Engineer: The target is a DUF3658 domain-containing protein from Burkholderiaceae, possibly just one domain of it: MTSRQEQAVQSLNAAQLQQIDEAIMRNVISNWRKVSRVVGTALVENSEHIKDIPDLFYAQRIGMLAAAGKLEITGDALDIRHTEVRLPTKA

The starting binder is a nanobody: EVKLVESGGGLVQPGGSLRLSCAASGSTFPLYYMGWYRQTPGKQRDLVADISSEGDAAYGDSVKGRFTISRDNTKNTVYLQMNSLKPEDTAVYYCYGFDYRFRPYWGQGTQVTVSS

The predicted pose of the binder on its target:
């Protein structure tokens, strides 16, 4: 992570964190999707108003969302090319 | 520097077809994902479809079954075949992509108008 990226992450406010999580959730469906696909589309959606936030930060947010029960996950969120996520199945 | 250039928009009657193209110039390797968003005035952007360099395609619910996305990695170009067009498909269609380092790219958009 570059110095610019470190500064951008440290400068995030609560509203921007919510925007990152919302972009992630908009890109998750009921079928399994690669973390890399979800990260990439979320970054593209936020590219005009949230700059310099690295892909692995989005992956960390995916891991946190999965831990909170918002997503199902097949492995380590930071293994972005192999790990998959989906919306939780209804109980 | 990578630039996305769209083509193929225009005016078409309901029930008609259009084919959009988007070429990624300035890259010697295929982008990881390429695809399309669309925006109608006064509405949020919709993800229309995207496709990975390995050919894994996904579609928005409103276009599934009517639109087909494909890509040619040797030309670094993505195509959107739009069939059974409806007035609701009227929008500016933006090509987008990201590379393997997750750098995002946008096109400038091409107008698609579906009207009798």
């Amino acid at each position: 992570m570059t110095s610019r990226q470190e500064q951008a992450v440290q400068s995030l406010n609560a509203a921007q964190l919510q925007q990152i999580d919302e972009a992630i959730m908009r890109n998750v469906i009921s079928n399994w999707r690669k973390v890399s696909r979800v990260v990439g589309t979320a970054l593209v959606e936020n590219s005009e108003h949230i700059k310099d936030i690295p892909d692995l930060f989005y992956a960390q947010r995916i891991g946190m969302l999965a831990a909170a029960g918002k997503l199902e996950i097949t492995g380590d969120a930071l293994d972005i090319r192999h790990t998959e996520v989906r919306l939780p199945t209804k109980a | 520097e990578v630039k996305l250039v769209e083509s193929g928009g225009g005016l078409v009657q309901p029930g008609g077809s259009l084919r959009l193209s988007c070429a990624a110039s300035g890259s010697t390797f295929p982008l990881y994902y390429m695809g399309w968003y669309r925006q109608t005035p006064g509405k949020q952007r919709d993800l229309v479809a995207d496709i990975s360099s390995e050919g894994d395609a996904a579609y928005g619910d409103s276009v599934k079954g009517r639109f087909t996305i494909s890509r040619d990695n040797t030309k670094n170009t993505v195509y959107l075949q739009m069939n059974s067009l409806k007035p609701e498909d009227t929008a500016v269609y933006y090509c987008y992509g990201f590379d393997y380092r997750f750098r995002p790219y946008w096109g400038q958009g091409t107008q698609v108008t579906v009207s009798s």

How does it sit?

Analyst: All structures and outcomes here are computed, not measured. Numbering runs sequentially along each chain. The binder's CDR3 lays Tyr96, Phe98, Phe102 and Pro104 against a largely helical surface around target Gly40 and Val44. Binder Tyr33 in CDR1 and Asp50 in CDR2 meet target Arg37, while framework Tyr37 and Trp106 hydrogen-bond to target Glu45 and Ser47.

Engineer: Tell me what Y33N does to predicted affinity.

Analyst: It leaves it about unchanged. Binder Tyr33 packs against target Arg37, and asparagine hydrogen-bonds to it instead, apparently an even trade. The starting design remains the current lead.

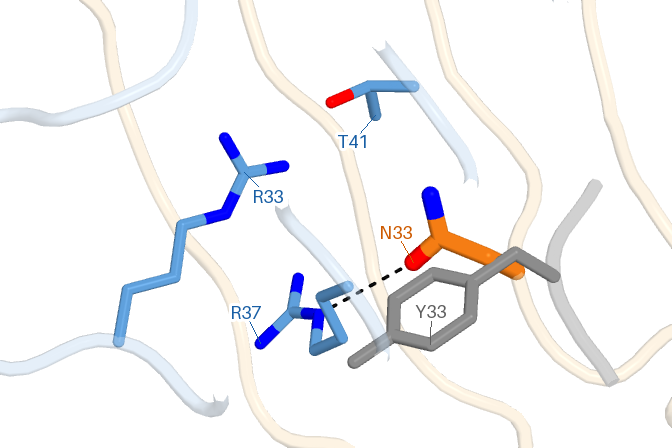
Y33N beside target Arg33, Arg37 and Thr41, with the old side chain gray, the new one orange and target residues blue. Here and below, any dashes link polar atoms that lie close in one sampled model; some don't hold up in repeat predictions, and the text doesn't count them.

Engineer: Should I prioritize D50P when choosing which binders to make?

Analyst: No, predicted binding falls sharply, and no reliable pose emerges. Proline cannot keep binder Asp50's salt bridge to target Arg37, and may also distort the backbone.

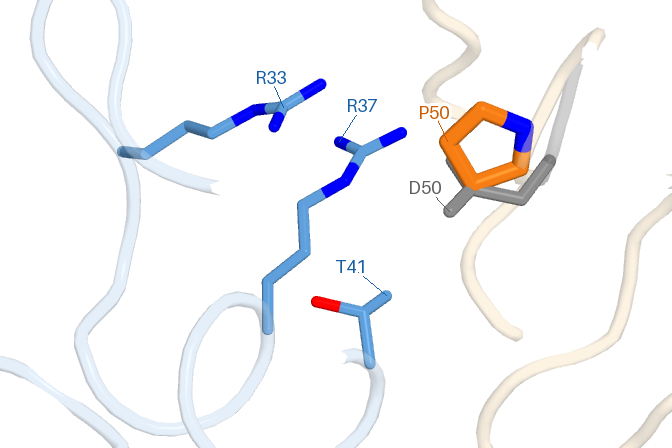
D50P laid onto the earlier pose, near target Arg33, Arg37 and Thr41.

Engineer: Report the expected outcome of Y33L relative to the current lead.

Analyst: Likely impaired, with the binder's placement uncertain. Leucine offers target Arg37 neither tyrosine's flat ring nor asparagine's hydrogen bond, which may explain the loss.

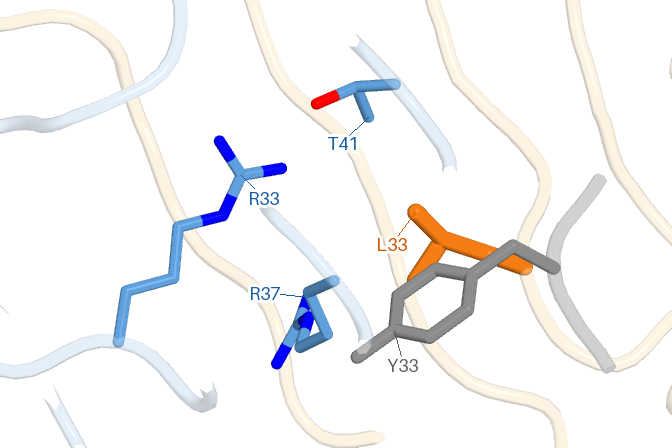
Y33L near target Arg33, Arg37 and Thr41.

Engineer: Is the interaction likely to be reinforced by D56Q?

Analyst: Yes, the predicted gain is large, and this mutant becomes the current lead. In CDR2, binder Asp56 only grazes target Arg37, and neutral glutamine only grazes target Lys34. Such faint contacts don't explain the gain.

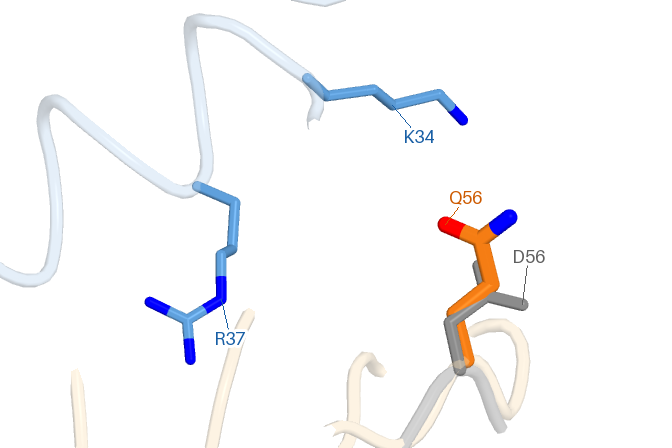
D56Q near target Lys34 and Arg37.

Engineer: What does Y32Q+F98L do to affinity?

Analyst: It lowers predicted affinity greatly, leaving no dependable pose. In the current lead, binder Tyr32 packs against and hydrogen-bonds to target Ser36, while Phe98 covers target Gly40 and Val44. Both rings go at once, so I can't apportion the loss.

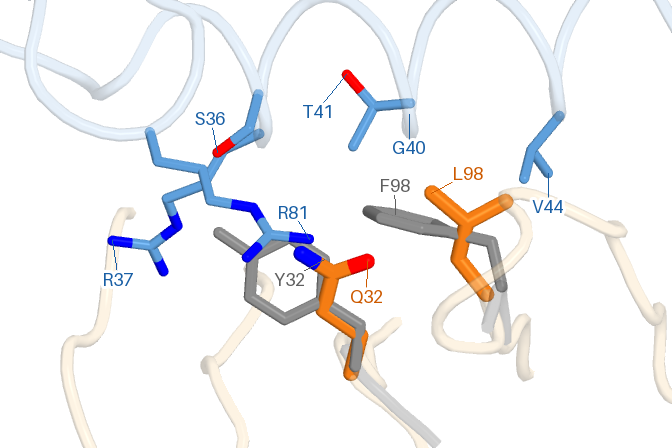
Y32Q+F98L with target Ser36, Arg37, Gly40, Thr41, Val44 and Arg81.

Engineer: Should I prioritize F98Y?

Analyst: No, expected binding drops steeply, and the pose is unresolved. Binder Phe98 lies on target Gly40 and Val44, a close, nonpolar fit that probably accommodates an added hydroxyl poorly.

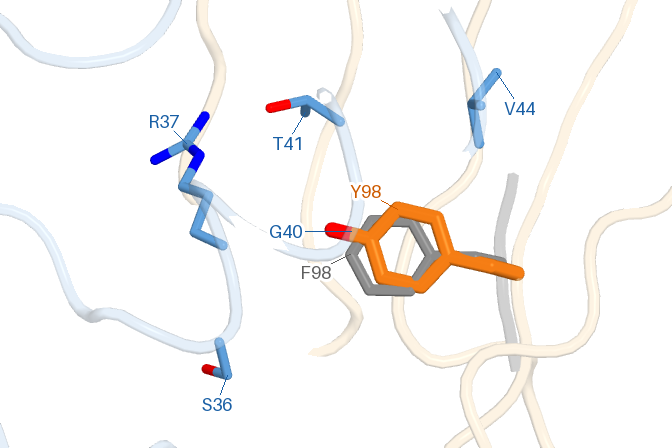
F98Y with target Ser36, Arg37, Gly40, Thr41 and Val44.

Engineer: What is the expected outcome of G97I against the current lead?

Analyst: Likely much impaired, with no trustworthy placement. Binder Gly97 hardly meets target Val44, but it sits between the contacting Tyr96 and Phe98. A branched side chain may disturb how CDR3 presents those rings.

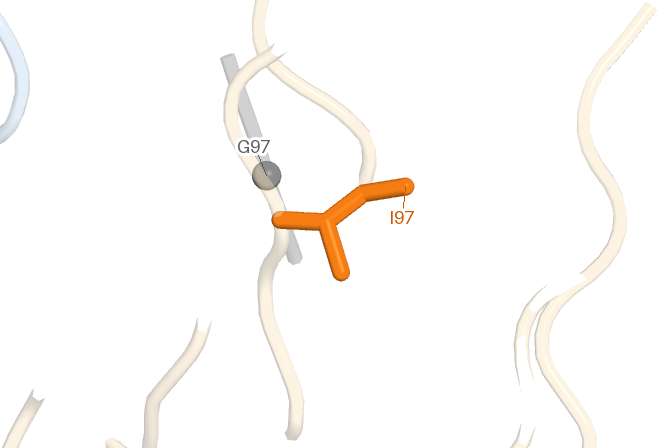
G97I, with no target residue close enough to draw.

Engineer: Is F29S+R101A likely to reinforce the interaction?

Analyst: Yes, it is likely reinforced, and this mutant is now the current lead. Neither position, in CDR1 and CDR3 respectively, holds a steady target contact before or after. Binder Tyr100 gains packing against target Arg81, so the effect may be indirect, and neither substitution can be credited alone.

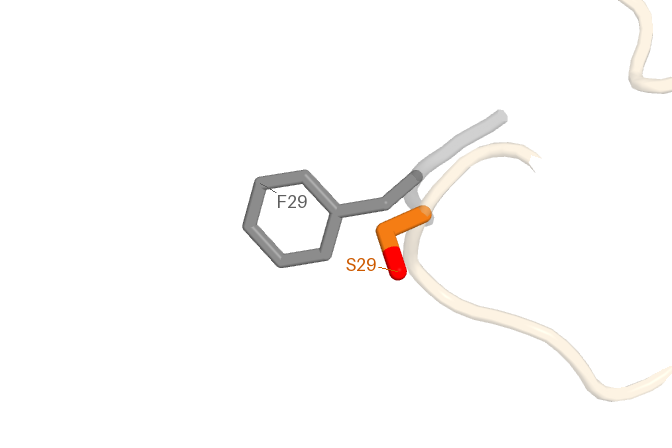
F29S, with no target residue close enough to draw.

Engineer: Tell me how Y33T+F102L affects affinity.

Analyst: Predicted affinity falls a long way. Threonine scarcely reaches target Arg37, where Tyr33 packs. Binder Phe102 spans target Ser36, Val39, Gly40, Leu43, Asp55 and Ile80, whereas leucine keeps only Val39 and Asp55. Binder Tyr37 also loses target Glu45, and new contacts to target Arg33 and Arg37 apparently don't compensate. This mutant alone can't separate the two substitutions.

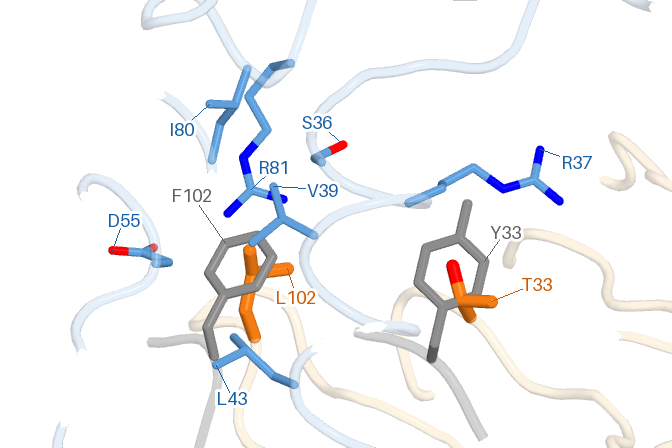
Y33T+F102L with target Ser36, Arg37, Val39, Leu43, Asp55, Ile80 and Arg81.

Engineer: Should I prioritize F98Y on the updated lead?

Analyst: No, predicted binding again falls sharply. This time tyrosine visibly retains phenylalanine's packing on target Gly40 and Val44, but binder Tyr96 loses the contact it has with target Thr41 in the current lead. The hydroxyl may unsettle the neighboring packing.

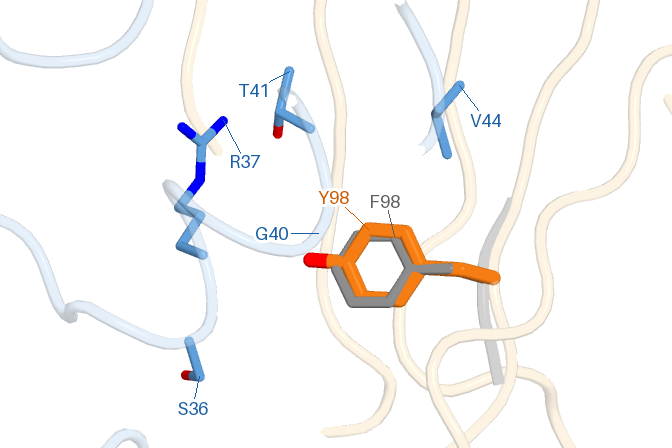
F98Y with target Ser36, Arg37, Gly40, Thr41 and Val44.

Engineer: Report the expected outcome of Y100S.

Analyst: Likely comparable, so the current lead stays. Serine gives up the ring's packing against target Arg81 but keeps the backbone hydrogen bond to it. Binder Tyr32 picks up packing on that arginine, perhaps compensating.

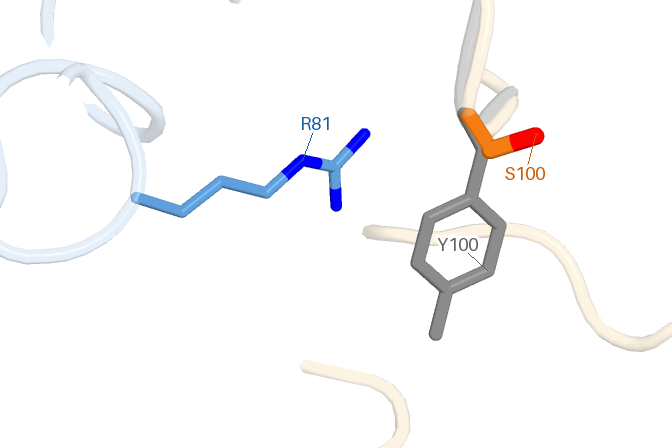
Y100S beside target Arg81.

Engineer: Is the interaction likely to be strengthened by A58W?

Analyst: Yes, it is predicted to strengthen, and this mutant becomes the current lead. Binder Ala58 in CDR2 brushes target Arg33 and Arg37, and tryptophan also reaches target Ile29. A broad ring can suit arginines and nonpolar neighbors, but these contacts are too light for a firm explanation.

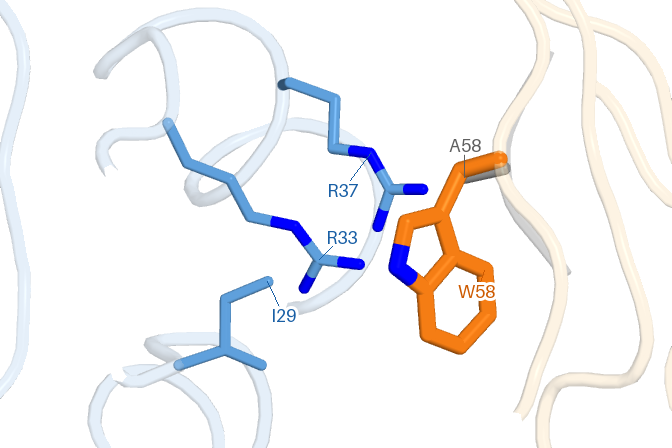
A58W near target Ile29, Arg33 and Arg37.

Engineer: What does Y32F do to affinity?

Analyst: Predicted affinity is about the same, and the current lead stands. Phenylalanine keeps the packing on target Ser36 without tyrosine's hydrogen bond. Binder Tyr100 also loses its backbone bond to target Arg81, so neither bond seems essential here.

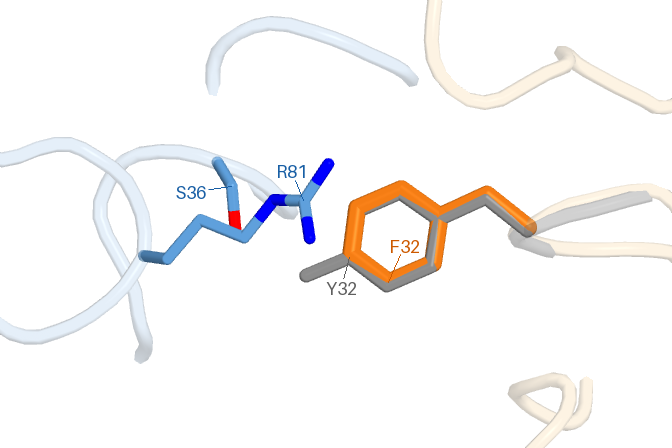
Y32F with target Ser36 and Arg81.

Engineer: Does Y96Q deserve priority?

Analyst: No, modelled binding is far weaker. Binder Tyr96 packs against target Thr41 and Val44, while glutamine reaches only Val44. Binder Trp106 also loses a hydrogen bond to that valine's backbone. A flexible polar chain probably covers this helix face less well than a ring.

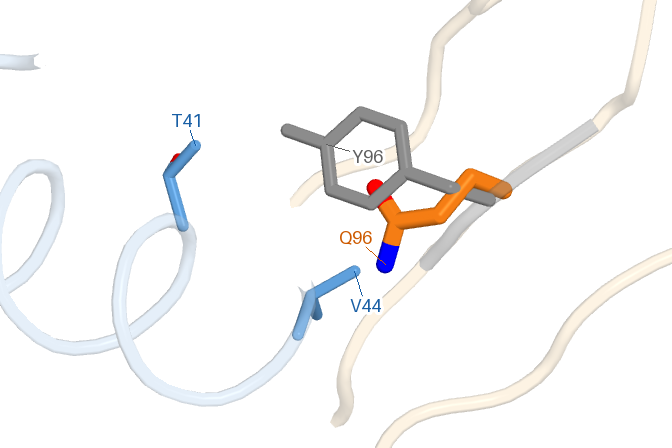
Y96Q with target Thr41 and Val44.

Engineer: How is Y96M+F102Y expected to compare with the current lead?

Analyst: Likely much impaired. Methionine at binder position 96 keeps target Val44 but loses Thr41. Tyr102 preserves phenylalanine's packing and adds a hydrogen bond to the backbone of target Ser36, while binder Tyr100 loses its bond to target Arg81. The resemblance to Y96Q casts suspicion on position 96, but neither substitution is isolated.

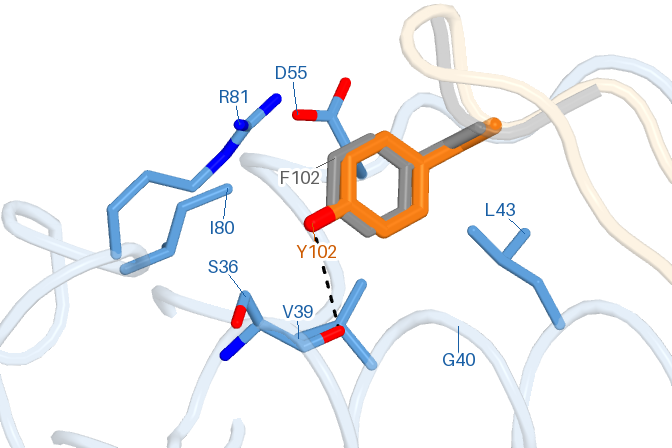
F102Y with target Ser36, Val39, Gly40, Leu43, Asp55, Ile80 and Arg81.

Engineer: Is Y100P+F102Y likely to reinforce the interaction?

Analyst: No, it is likely undermined. Proline loses Tyr100's backbone bond and packing with target Arg81. Binder Tyr102 again bonds to the backbone of target Ser36, but loses packing on Ser36 and Leu43. Since serine is tolerated at position 100, proline's rigidity may be a problem, though F102Y could contribute.

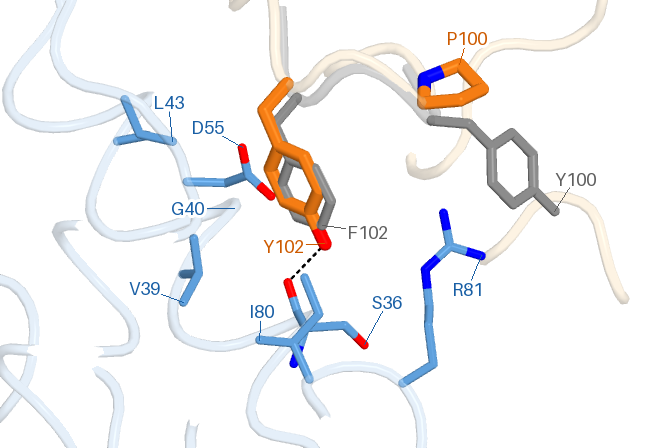
Y100P+F102Y with target Ser36, Val39, Gly40, Leu43, Asp55, Ile80 and Arg81.

Engineer: Tell me what F102L alone does to affinity.

Analyst: It leaves predicted affinity roughly unchanged, so the current lead holds. Of phenylalanine's broad patch, leucine retains only target Val39 and Asp55, while binder Phe98 gains target Thr41. The contacts don't fully explain this tolerance. It points to Y33T, or the combination, in the earlier Y33T+F102L loss, although that mutant lacks binder Trp58.

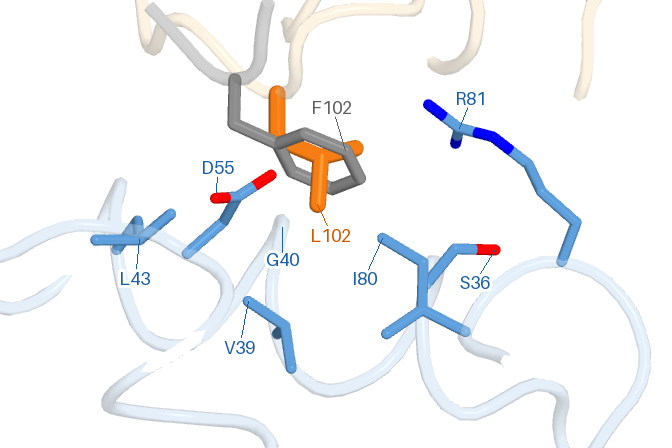
F102L with target Ser36, Val39, Gly40, Leu43, Asp55, Ile80 and Arg81.

Engineer: Should I prioritize D50W?

Analyst: No, predicted binding falls heavily, without a credible pose. Tryptophan removes the charge that pairs binder Asp50 with target Arg37, and its bulk may crowd the site.

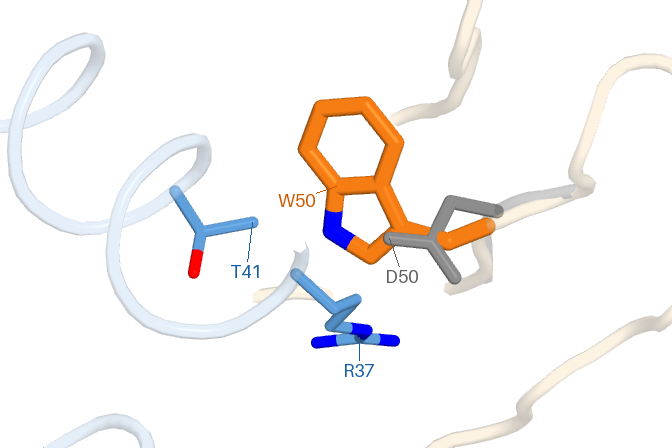
D50W laid onto the earlier pose, near target Arg37 and Thr41.

Engineer: Report the expected outcome of D50F.

Analyst: Likely much impaired, again with no settled pose. Phenylalanine, like proline and tryptophan, cannot form the salt bridge to target Arg37. That shared loss suggests the charge matters, though no small polar replacement tests it.

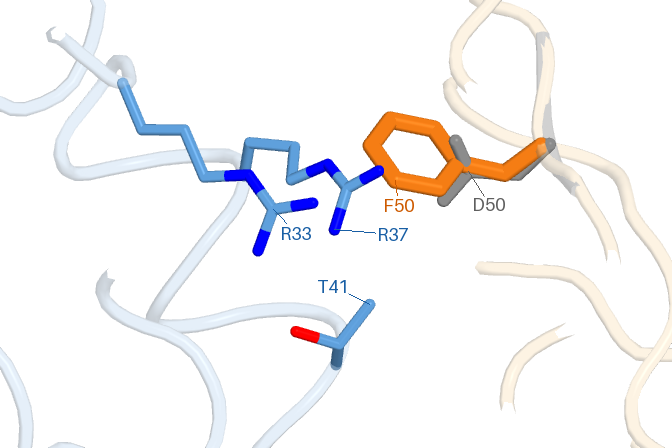
D50F laid onto the earlier pose, near target Arg33, Arg37 and Thr41.

Engineer: Which design comes out best overall?

Analyst: The one carrying F29S+D56Q+A58W+R101A: EVKLVESGGGLVQPGGSLRLSCAASGSTSPLYYMGWYRQTPGKQRDLVADISSEGQAWYGDSVKGRFTISRDNTKNTVYLQMNSLKPEDTAVYYCYGFDYAFRPYWGQGTQVTVSS

Its predicted binding is far better than the starting design's. The interface is confidently modelled, and includes a salt bridge from binder framework Arg45 to target Glu48.

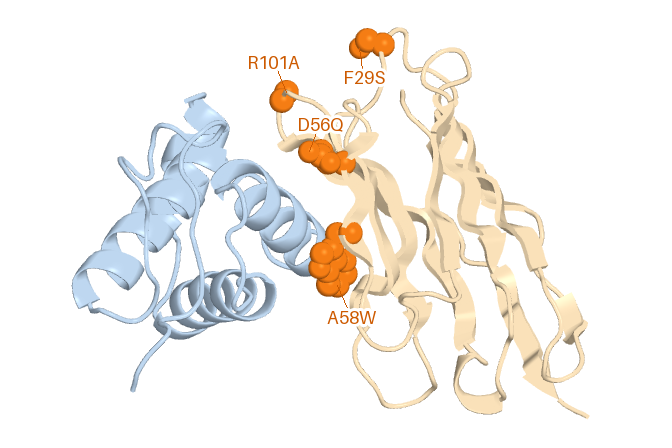
The final complex, with the target pale blue, the binder pale orange and side chains that differ from the start as orange spheres.

Engineer: What does this target want from a binder?

Analyst: The predictions favor aromatic cover over target Gly40, Thr41 and Val44, from binder Tyr96 and Phe98, with glycine between them. At target Arg37, they favor binder Asp50 for the salt bridge, plus tyrosine or asparagine at binder position 33. Framework Tyr37 and Trp106 also make contacts, but their importance is untested.

Elsewhere the binder has latitude: position 32 accepts phenylalanine, 100 serine and 102 leucine, each tried singly. The predicted gains come from outside the main contacts, through Gln56, Trp58 and the Ser29 and Ala101 pair.

The predictions argue against proline or aromatics at binder position 50, leucine at 33, glutamine at 96, isoleucine at 97 and even one added hydroxyl on Phe98.